Edits to a minibinder against a HigA family antidote protein

The target is a bacterial addiction module antidote protein of the HigA family.

Target sequence: MTQKNKLPPVHPGEILKHDILPEAGLSVTAAAKALGISRQMLHDILAGRKPLSAVMCLKLSRLFGSTPEFWMRLQAAHDLKMAEQDKKIMALVAKITPVNVGKDVHA

Starting binder sequence: QPVTEEQVRIILKLLGRALRRVLKGMAQSDDPENPITGVDPEDLAIFLDLVDQATKKVKQYKAQQ

This is the structural model for those sequences.
């Protein structure tokens, strides 16, 4: 029996919206000002419409005290789990043949 | 930069969320005789990273007092 992760992917924007901003006591407007981004940009991140960039991960870690690697890891894990749940993507991946080192190394 | 109370509270909240996700994975295992199979190794890795971060943050905060 193969175990599958049944939990929905964790979106970094949901963590920011529901856990971090309330705990920090920051409105979206105040957080956007502190991060040096527009309110609309922050709304898009919180809604999951835009991914976290490396620059944003650096800003979030500076403001809230986490590490940039934590945020990048969350974003990468989310994106990978979303792709793994997409049947069209997985069909494309299945067409790729694993490398055969015994045929390629002897050139 | 000094560690703020807010930053400590945030890292501890993130740690708690990460632990709950690991435990929920175990609870939702397809194999009730072996609930460890329900743990996503990435969720566990994130939790362990947050343990390290939280430990450092609390130590730094207390040293500032």
């Amino acid at each position: 029996m193969t175990q599958k992760n049944k939990l929905p992917p964790v979106h970094p924007g949901e963590i920011l919206k529901h856990d971090i901003l309330p705990e920090a006591g920051l409105s979206v407007t105040a957080a956007a000002k502190a991060l040096g981004i527009s309110r609309q940009m922050l709304h898009d991140i919180l809604a999951g419409r835009k991914p976290l960039s490396a620059v944003m991960c650096l800003k979030l870690s500076r403001l809230f005290g986490s590490t940039p690697e934590f945020w990048m890891r969350l974003q990468a894990a989310h994106d990978l789990k979303m792709a793994e749940q997409d049947k069209k993507i997985m069909a494309l991946v299945a067409k790729i043949t694993p490398v055969n080192v015994g045929k390629d190394v002897h050139a | 930069q000094p560690v703020t109370e807010e930053q400590v509270r945030i890292i501890l909240k993130l740690l708690g969320r990460a632990l709950r996700r690991v435990l929920k994975g175990m609870a939702q295992s397809d194999d009730p005789e072996n609930p460890i199979t329900g743990v996503d190794p990435e969720d566990l890795a994130i939790f362990l990273d947050l343990v390290d971060q939280a430990t450092k943050k609390v130590k730094q905060y207390k040293a500032q007092q």

All structures and binding outcomes described here are computed predictions, not measurements.

Trial 1. Changing binder isoleucine 10 to aspartate and aspartate 40 to glutamate gives a poorer predicted binder than the starting design, which remains the template. Ile10, in the first helix, lies against target Ile20, Glu23 and Phe64, while loop residue Asp40 pairs with target Lys81. The variant cannot be placed reliably, but a carboxylate probably suits neither the nonpolar nor the acidic neighbors of position 10.

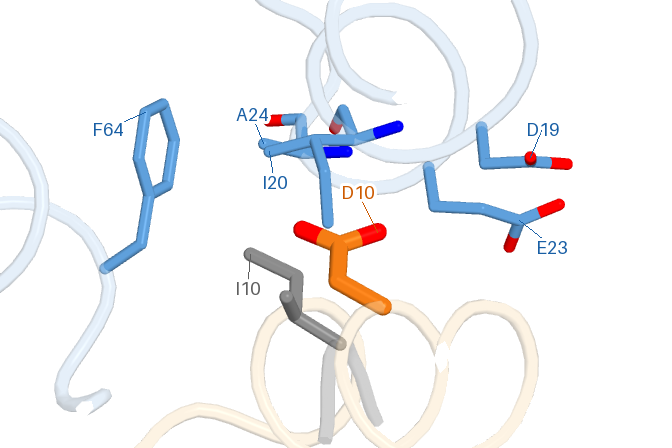
Isoleucine 10 (gray) to aspartate (orange), with target Ile20, Glu23 and Phe64 in blue. Throughout, dashed lines are the polar contacts of just the one model drawn; only those that persist from model to model count as bonds in the text.

Trial 2. With glutamine 7 to tryptophan and alanine 45 to tryptophan, the design ranks about level with the template, which is retained. Trp7 reproduces the glutamine's contacts with target Phe64 and Gly65 and its hydrogen bond to the Leu63 backbone. In the second helix, Trp45 meets target Arg73 as binder Ile46 loses it, perhaps an even exchange.

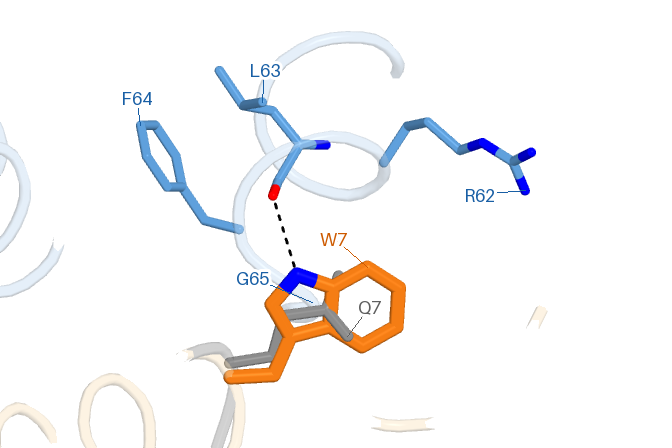
Glutamine 7 to tryptophan, beside target Leu63, Phe64 and Gly65.

Trial 3. Glycine 25 to serine and lysine 57 to methionine bring a predicted gain, and both enter the template. Ser25, in the first helix, grazes target Asn5 and Leu7. Met57, in the second, stays against target Gly65 without the lysine's hydrogen bond. Binder Asp43 and Ile46 gain contacts with target Asn5 and Leu74 respectively, so the benefit may be indirect.

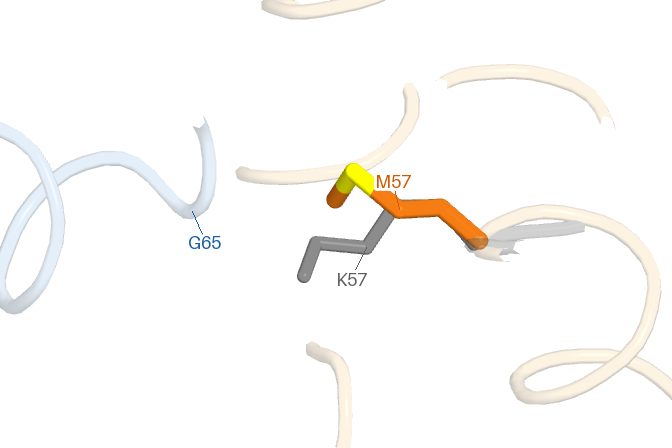
Lysine 57 to methionine, beside target Gly65.

Trial 4. The design carrying glutamine 7 to tyrosine and glutamate 42 to serine ranks lower than the template. Tyr7 keeps the contacts with target Phe64 and Gly65. The short Ser42, in the second helix, gives up a salt bridge to target Arg73 and most contact with Ala77, a plausible source of the loss.

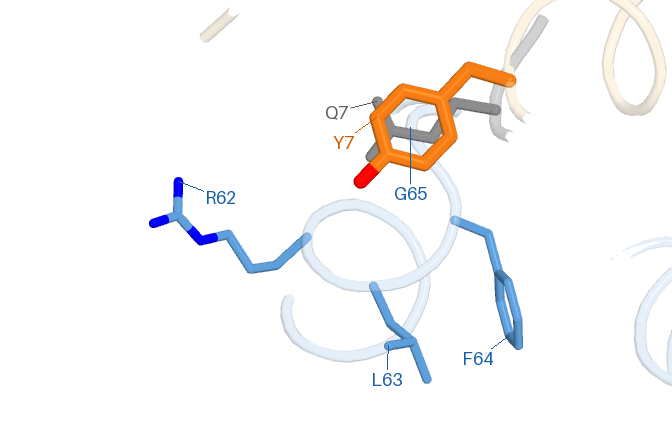
Glutamine 7 to tyrosine, with target Phe64 and Gly65.

Trial 5. Glutamine 1 to methionine with aspartate 43 to tryptophan makes a far better predicted binder, which becomes the template. The terminal Met1 retains only faint contact with target Arg62. In the second helix, position 43 trades a hydrogen bond to target Asn5 and a salt bridge to Lys81 for packing against Val10 and Leu74. Covering these nonpolar side chains with an indole probably outweighs the lost polar bonds. Binder Asp30 also gains a main-chain hydrogen bond with target Lys4.

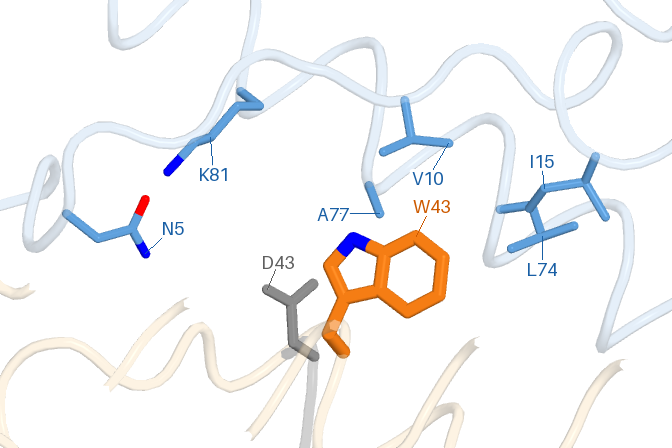
Aspartate 43 to tryptophan, among target Asn5, Val10, Leu74 and Lys81.

Trial 6. Glycine 38 to leucine and glutamate 42 to tyrosine produce a large predicted loss. Tyr42 stays against target Ala77 and Leu80 and adds a hydrogen bond to Glu84. However, the binder loop loses its backbone bonds from Gly38 to target Asn5 and from Asp30 to target Lys4. The loop may need a conformation that glycine adopts more easily than leucine.

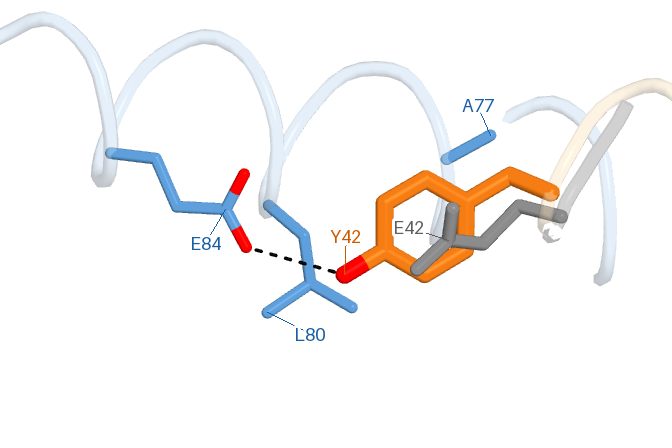
Glutamate 42 to tyrosine, with target Ala77, Leu80 and Glu84.

Trial 7. Combining glutamine 7 to serine with glycine 38 to leucine leaves the design behind in the prediction. Ser7 scarcely reaches target Phe64 and Gly65. Leu38 finds target Gln3 and Lys4, but the same loop hydrogen bonds disappear, and the new packing apparently fails to cover the combined cost.

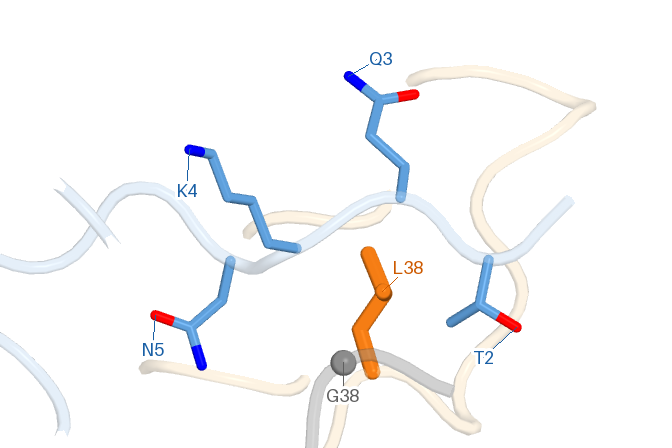
Glycine 38 to leucine, near target Gln3, Lys4 and Asn5.

Trial 8. Isoleucine 10 to valine and methionine 57 to glutamine yield a poorer predicted binder. Val10, one carbon smaller, keeps target Ile20, Ala24 and Phe64 but loses Glu23. Gln57 bonds to the target Gly65 backbone, where methionine only skimmed Ser66. Thinner packing at position 10 may contribute, as may the loss of binder Asp30's bond to target Lys4.

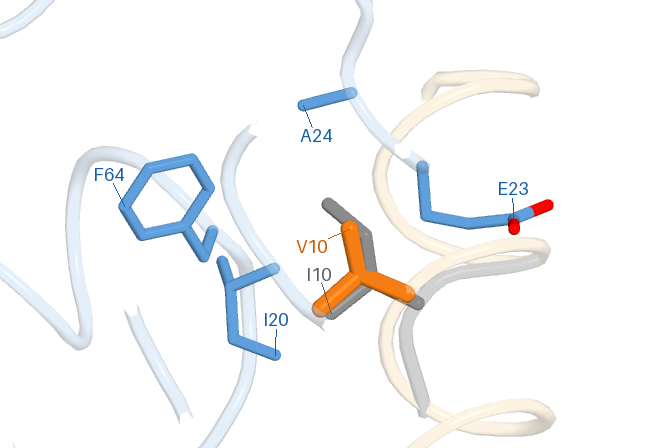
Isoleucine 10 to valine, among target Ile20, Glu23, Ala24 and Phe64.

Trial 9. With serine 25 to alanine and tryptophan 43 to aspartate, the design ranks far lower. Ala25 loses the serine's contact with target Asn5. Asp43 recovers the salt bridge to target Lys81 but abandons Val10 and Leu74, suggesting that charge pairing is a poor substitute for nonpolar burial here.

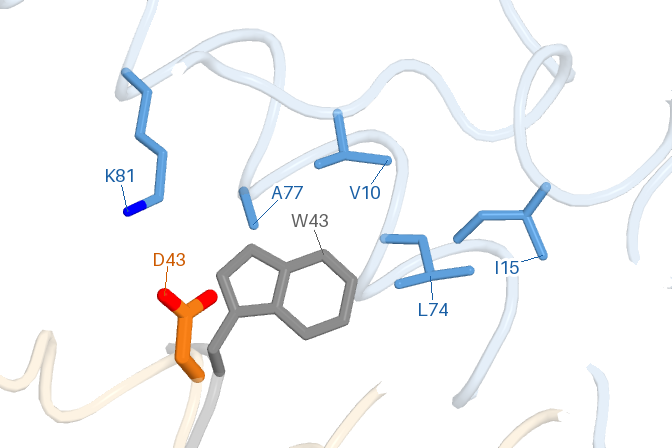
Tryptophan 43 to aspartate, with target Val10, Leu74 and Lys81.

Trial 10. Leucine 50 to valine together with methionine 57 to glutamate gives a predicted loss. Val50, in the second helix, still meets target Phe70, and Glu57 gains a hydrogen bond to the target Ser66 backbone. These local contacts do not explain the result, though valine's weaker preference for helices could matter.

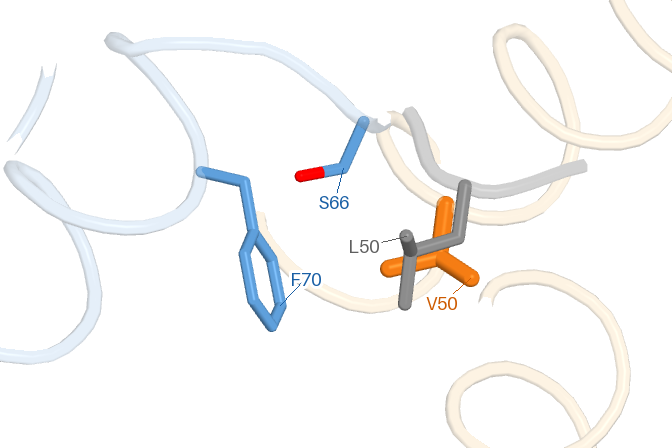
Leucine 50 to valine, near target Ser66 and Phe70.

Trial 11. Glutamate 6 to valine and lysine 62 to arginine put the design ahead in the prediction, and it becomes the template. Glu6, in the first helix, has no lasting partner, whereas Val6 rests against target Ala24. Binder position 62 makes no consistent contact in either form. Removing a negative charge near target Glu23 may also help, and binder Lys13 now forms a salt bridge with that residue.

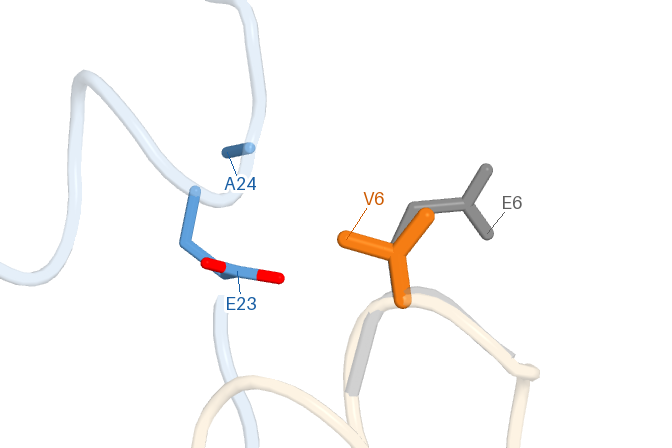
Glutamate 6 to valine, beside target Glu23 and Ala24.

Trial 12. The variant with glutamine 7 to glutamate and serine 25 to threonine is a far poorer predicted binder. Glu7 keeps target Gly65 but loses Phe64 and the bond to the Leu63 backbone, plausibly because a carboxylate cannot donate a hydrogen bond to a carbonyl. Thr25 shifts from target Asn5 to Leu7, and binder Asp30 loses its backbone bond to target Lys4.

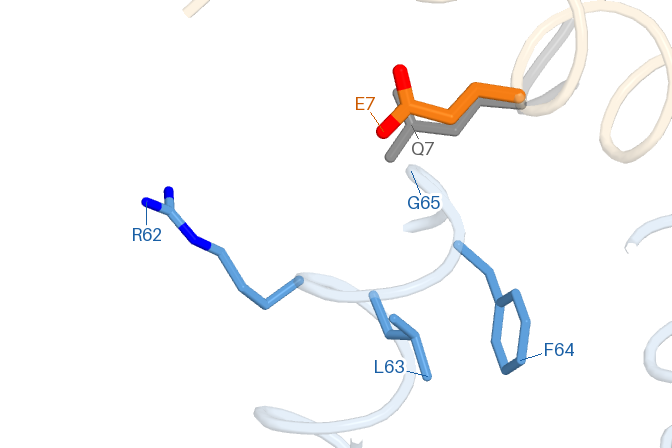
Glutamine 7 to glutamate, with target Leu63, Phe64 and Gly65.

Trial 13. Proline 41 to isoleucine and glutamate 42 to aspartate bring a large predicted loss. Pro41 sits against target Lys4, whereas Ile41 only brushes target Gln3. Asp42 preserves the contact with target Ala77. Proline may help set the start of the second helix, and aspartate favors helices less than glutamate, but the modest contact changes leave the size of the loss unexplained.

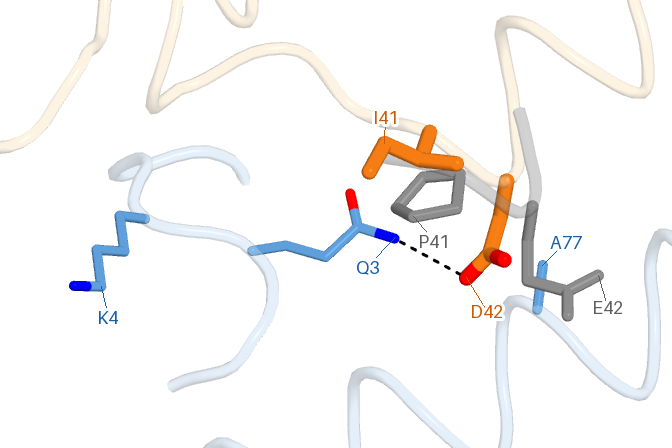
Proline 41 to isoleucine and glutamate 42 to aspartate, with target Gln3, Lys4 and Ala77.

Trial 14. After isoleucine 10 to leucine and glycine 38 to glutamine, the design comes out far behind in the prediction. Leu10 touches the same target residues as isoleucine, though its different branching could alter the fit. Gln38 loses the backbone bond to target Asn5, again suggesting a loop that prefers glycine.

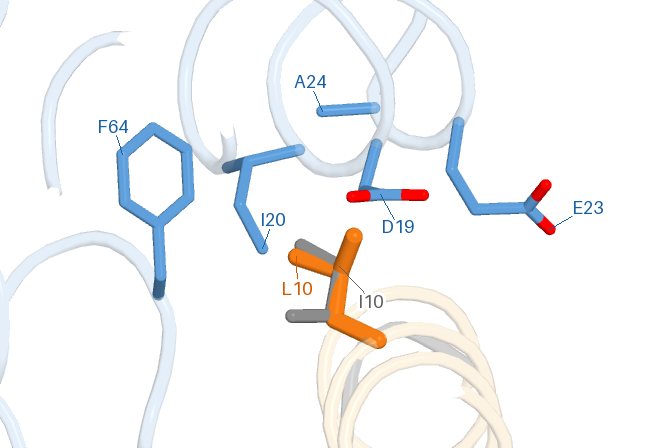
Isoleucine 10 to leucine, among target Ile20, Glu23 and Phe64.

Trial 15. Glycine 38 to glutamate paired with leucine 50 to phenylalanine ranks far lower than the template. Phe50 meets target Phe70 as leucine does, while Glu38 forfeits the bond to target Asn5. Nonpolar, neutral polar and acidic replacements all lose this bond, which points to backbone geometry more than side-chain chemistry.

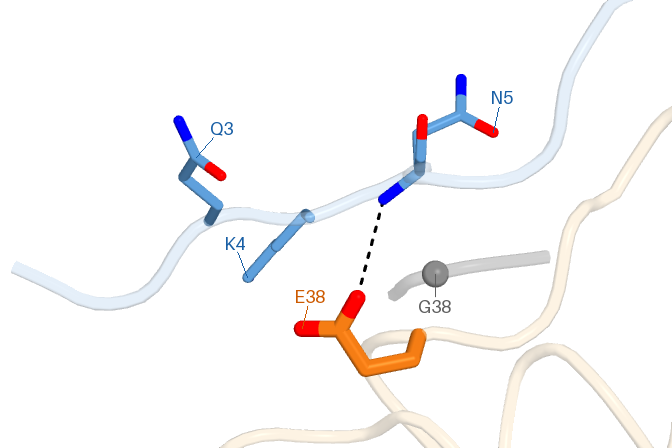
Glycine 38 to glutamate, near target Gln3, Lys4 and Asn5.

Trial 16. Lysine 13 to phenylalanine and glutamine 28 to methionine, both in the first helix, make a poorer predicted binder. Phe13 remains against target Asp19 but cannot form the salt bridge to Glu23, and this acidic patch probably prefers a cation. Met28 keeps target Leu7 and adds Lys6, while binder Ser25 loses target Asn5.

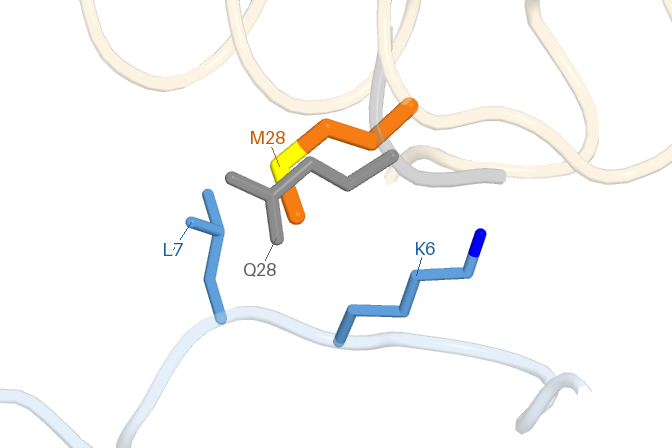
Glutamine 28 to methionine, beside target Lys6 and Leu7.

Trial 17. Methionine 1 to asparagine with tryptophan 43 to aspartate results in a large predicted loss. Position 1 stays at the fringe of target Arg62. Asp43 again exchanges target Val10 and Leu74 for Lys81. The agreement with trial 9, despite a different companion edit, strongly suggests that the tryptophan matters.

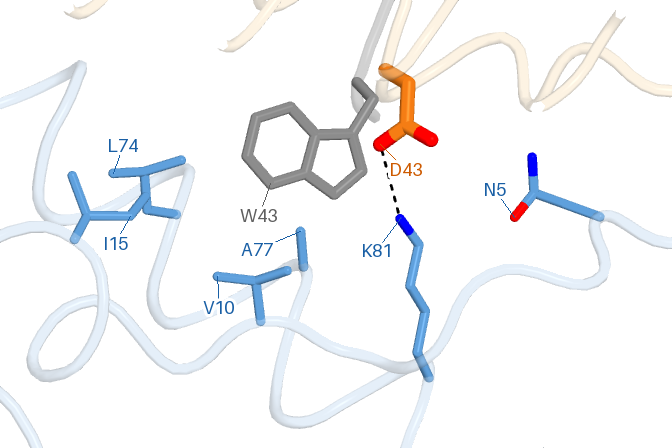
Tryptophan 43 to aspartate, among target Asn5, Val10, Leu74 and Lys81.

The best design is the template from trial 11, a far better predicted binder than the start, with a confidently modelled interface. It carries Met1, Val6, Ser25, Trp43, Met57 and Arg62.

Final binder sequence: MPVTEVQVRIILKLLGRALRRVLKSMAQSDDPENPITGVDPEWLAIFLDLVDQATKMVKQYRAQQ

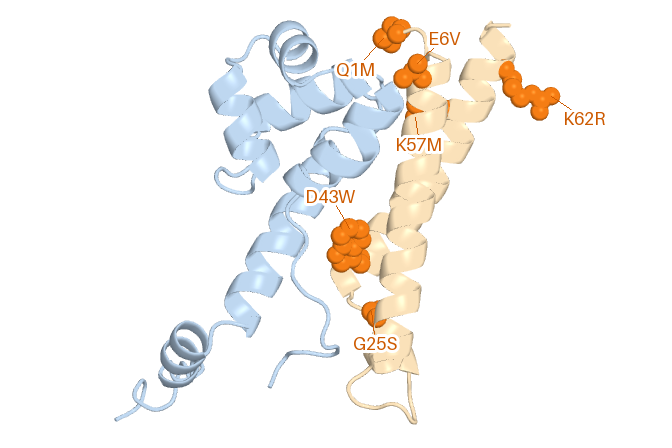
The final complex, with the target pale blue, the binder pale orange and side chains that differ from the start as orange spheres.

Because the edits come in pairs, preferences at single positions are inferences. The predictions favor nonpolar coverage of the target, most clearly by a large aromatic residue, binder Trp43, over target Val10 and Leu74. Binder Ile10 fits against target Ile20 and Phe64, binder Val6 against target Ala24, and binder Leu14, Ile46 and Leu50 around target Phe70.

Around these, the predictions favor positive side chains at binder positions 9, 13 and 17, facing the acidic patch of target Glu14, Asp19 and Glu23. Binder position 7 suits glutamine, which bonds to the target Leu63 backbone, and appears to tolerate tryptophan. Binder Ser25, Asp30, Gly38 and Pro41 hold the target's N-terminal segment at Lys4 and Asn5, partly through backbone hydrogen bonds.

The predictions argue against replacing binder Gly38, returning aspartate to position 43, placing an acid at 7 or 10, or removing the charge at 13. Every variant that alters binder Ile10, Glu42 or Leu50 also ranks lower, even when the edit is conservative. An added hydrogen bond or salt bridge does not ensure a predicted gain when nonpolar packing or the loop's backbone bonds are lost alongside it.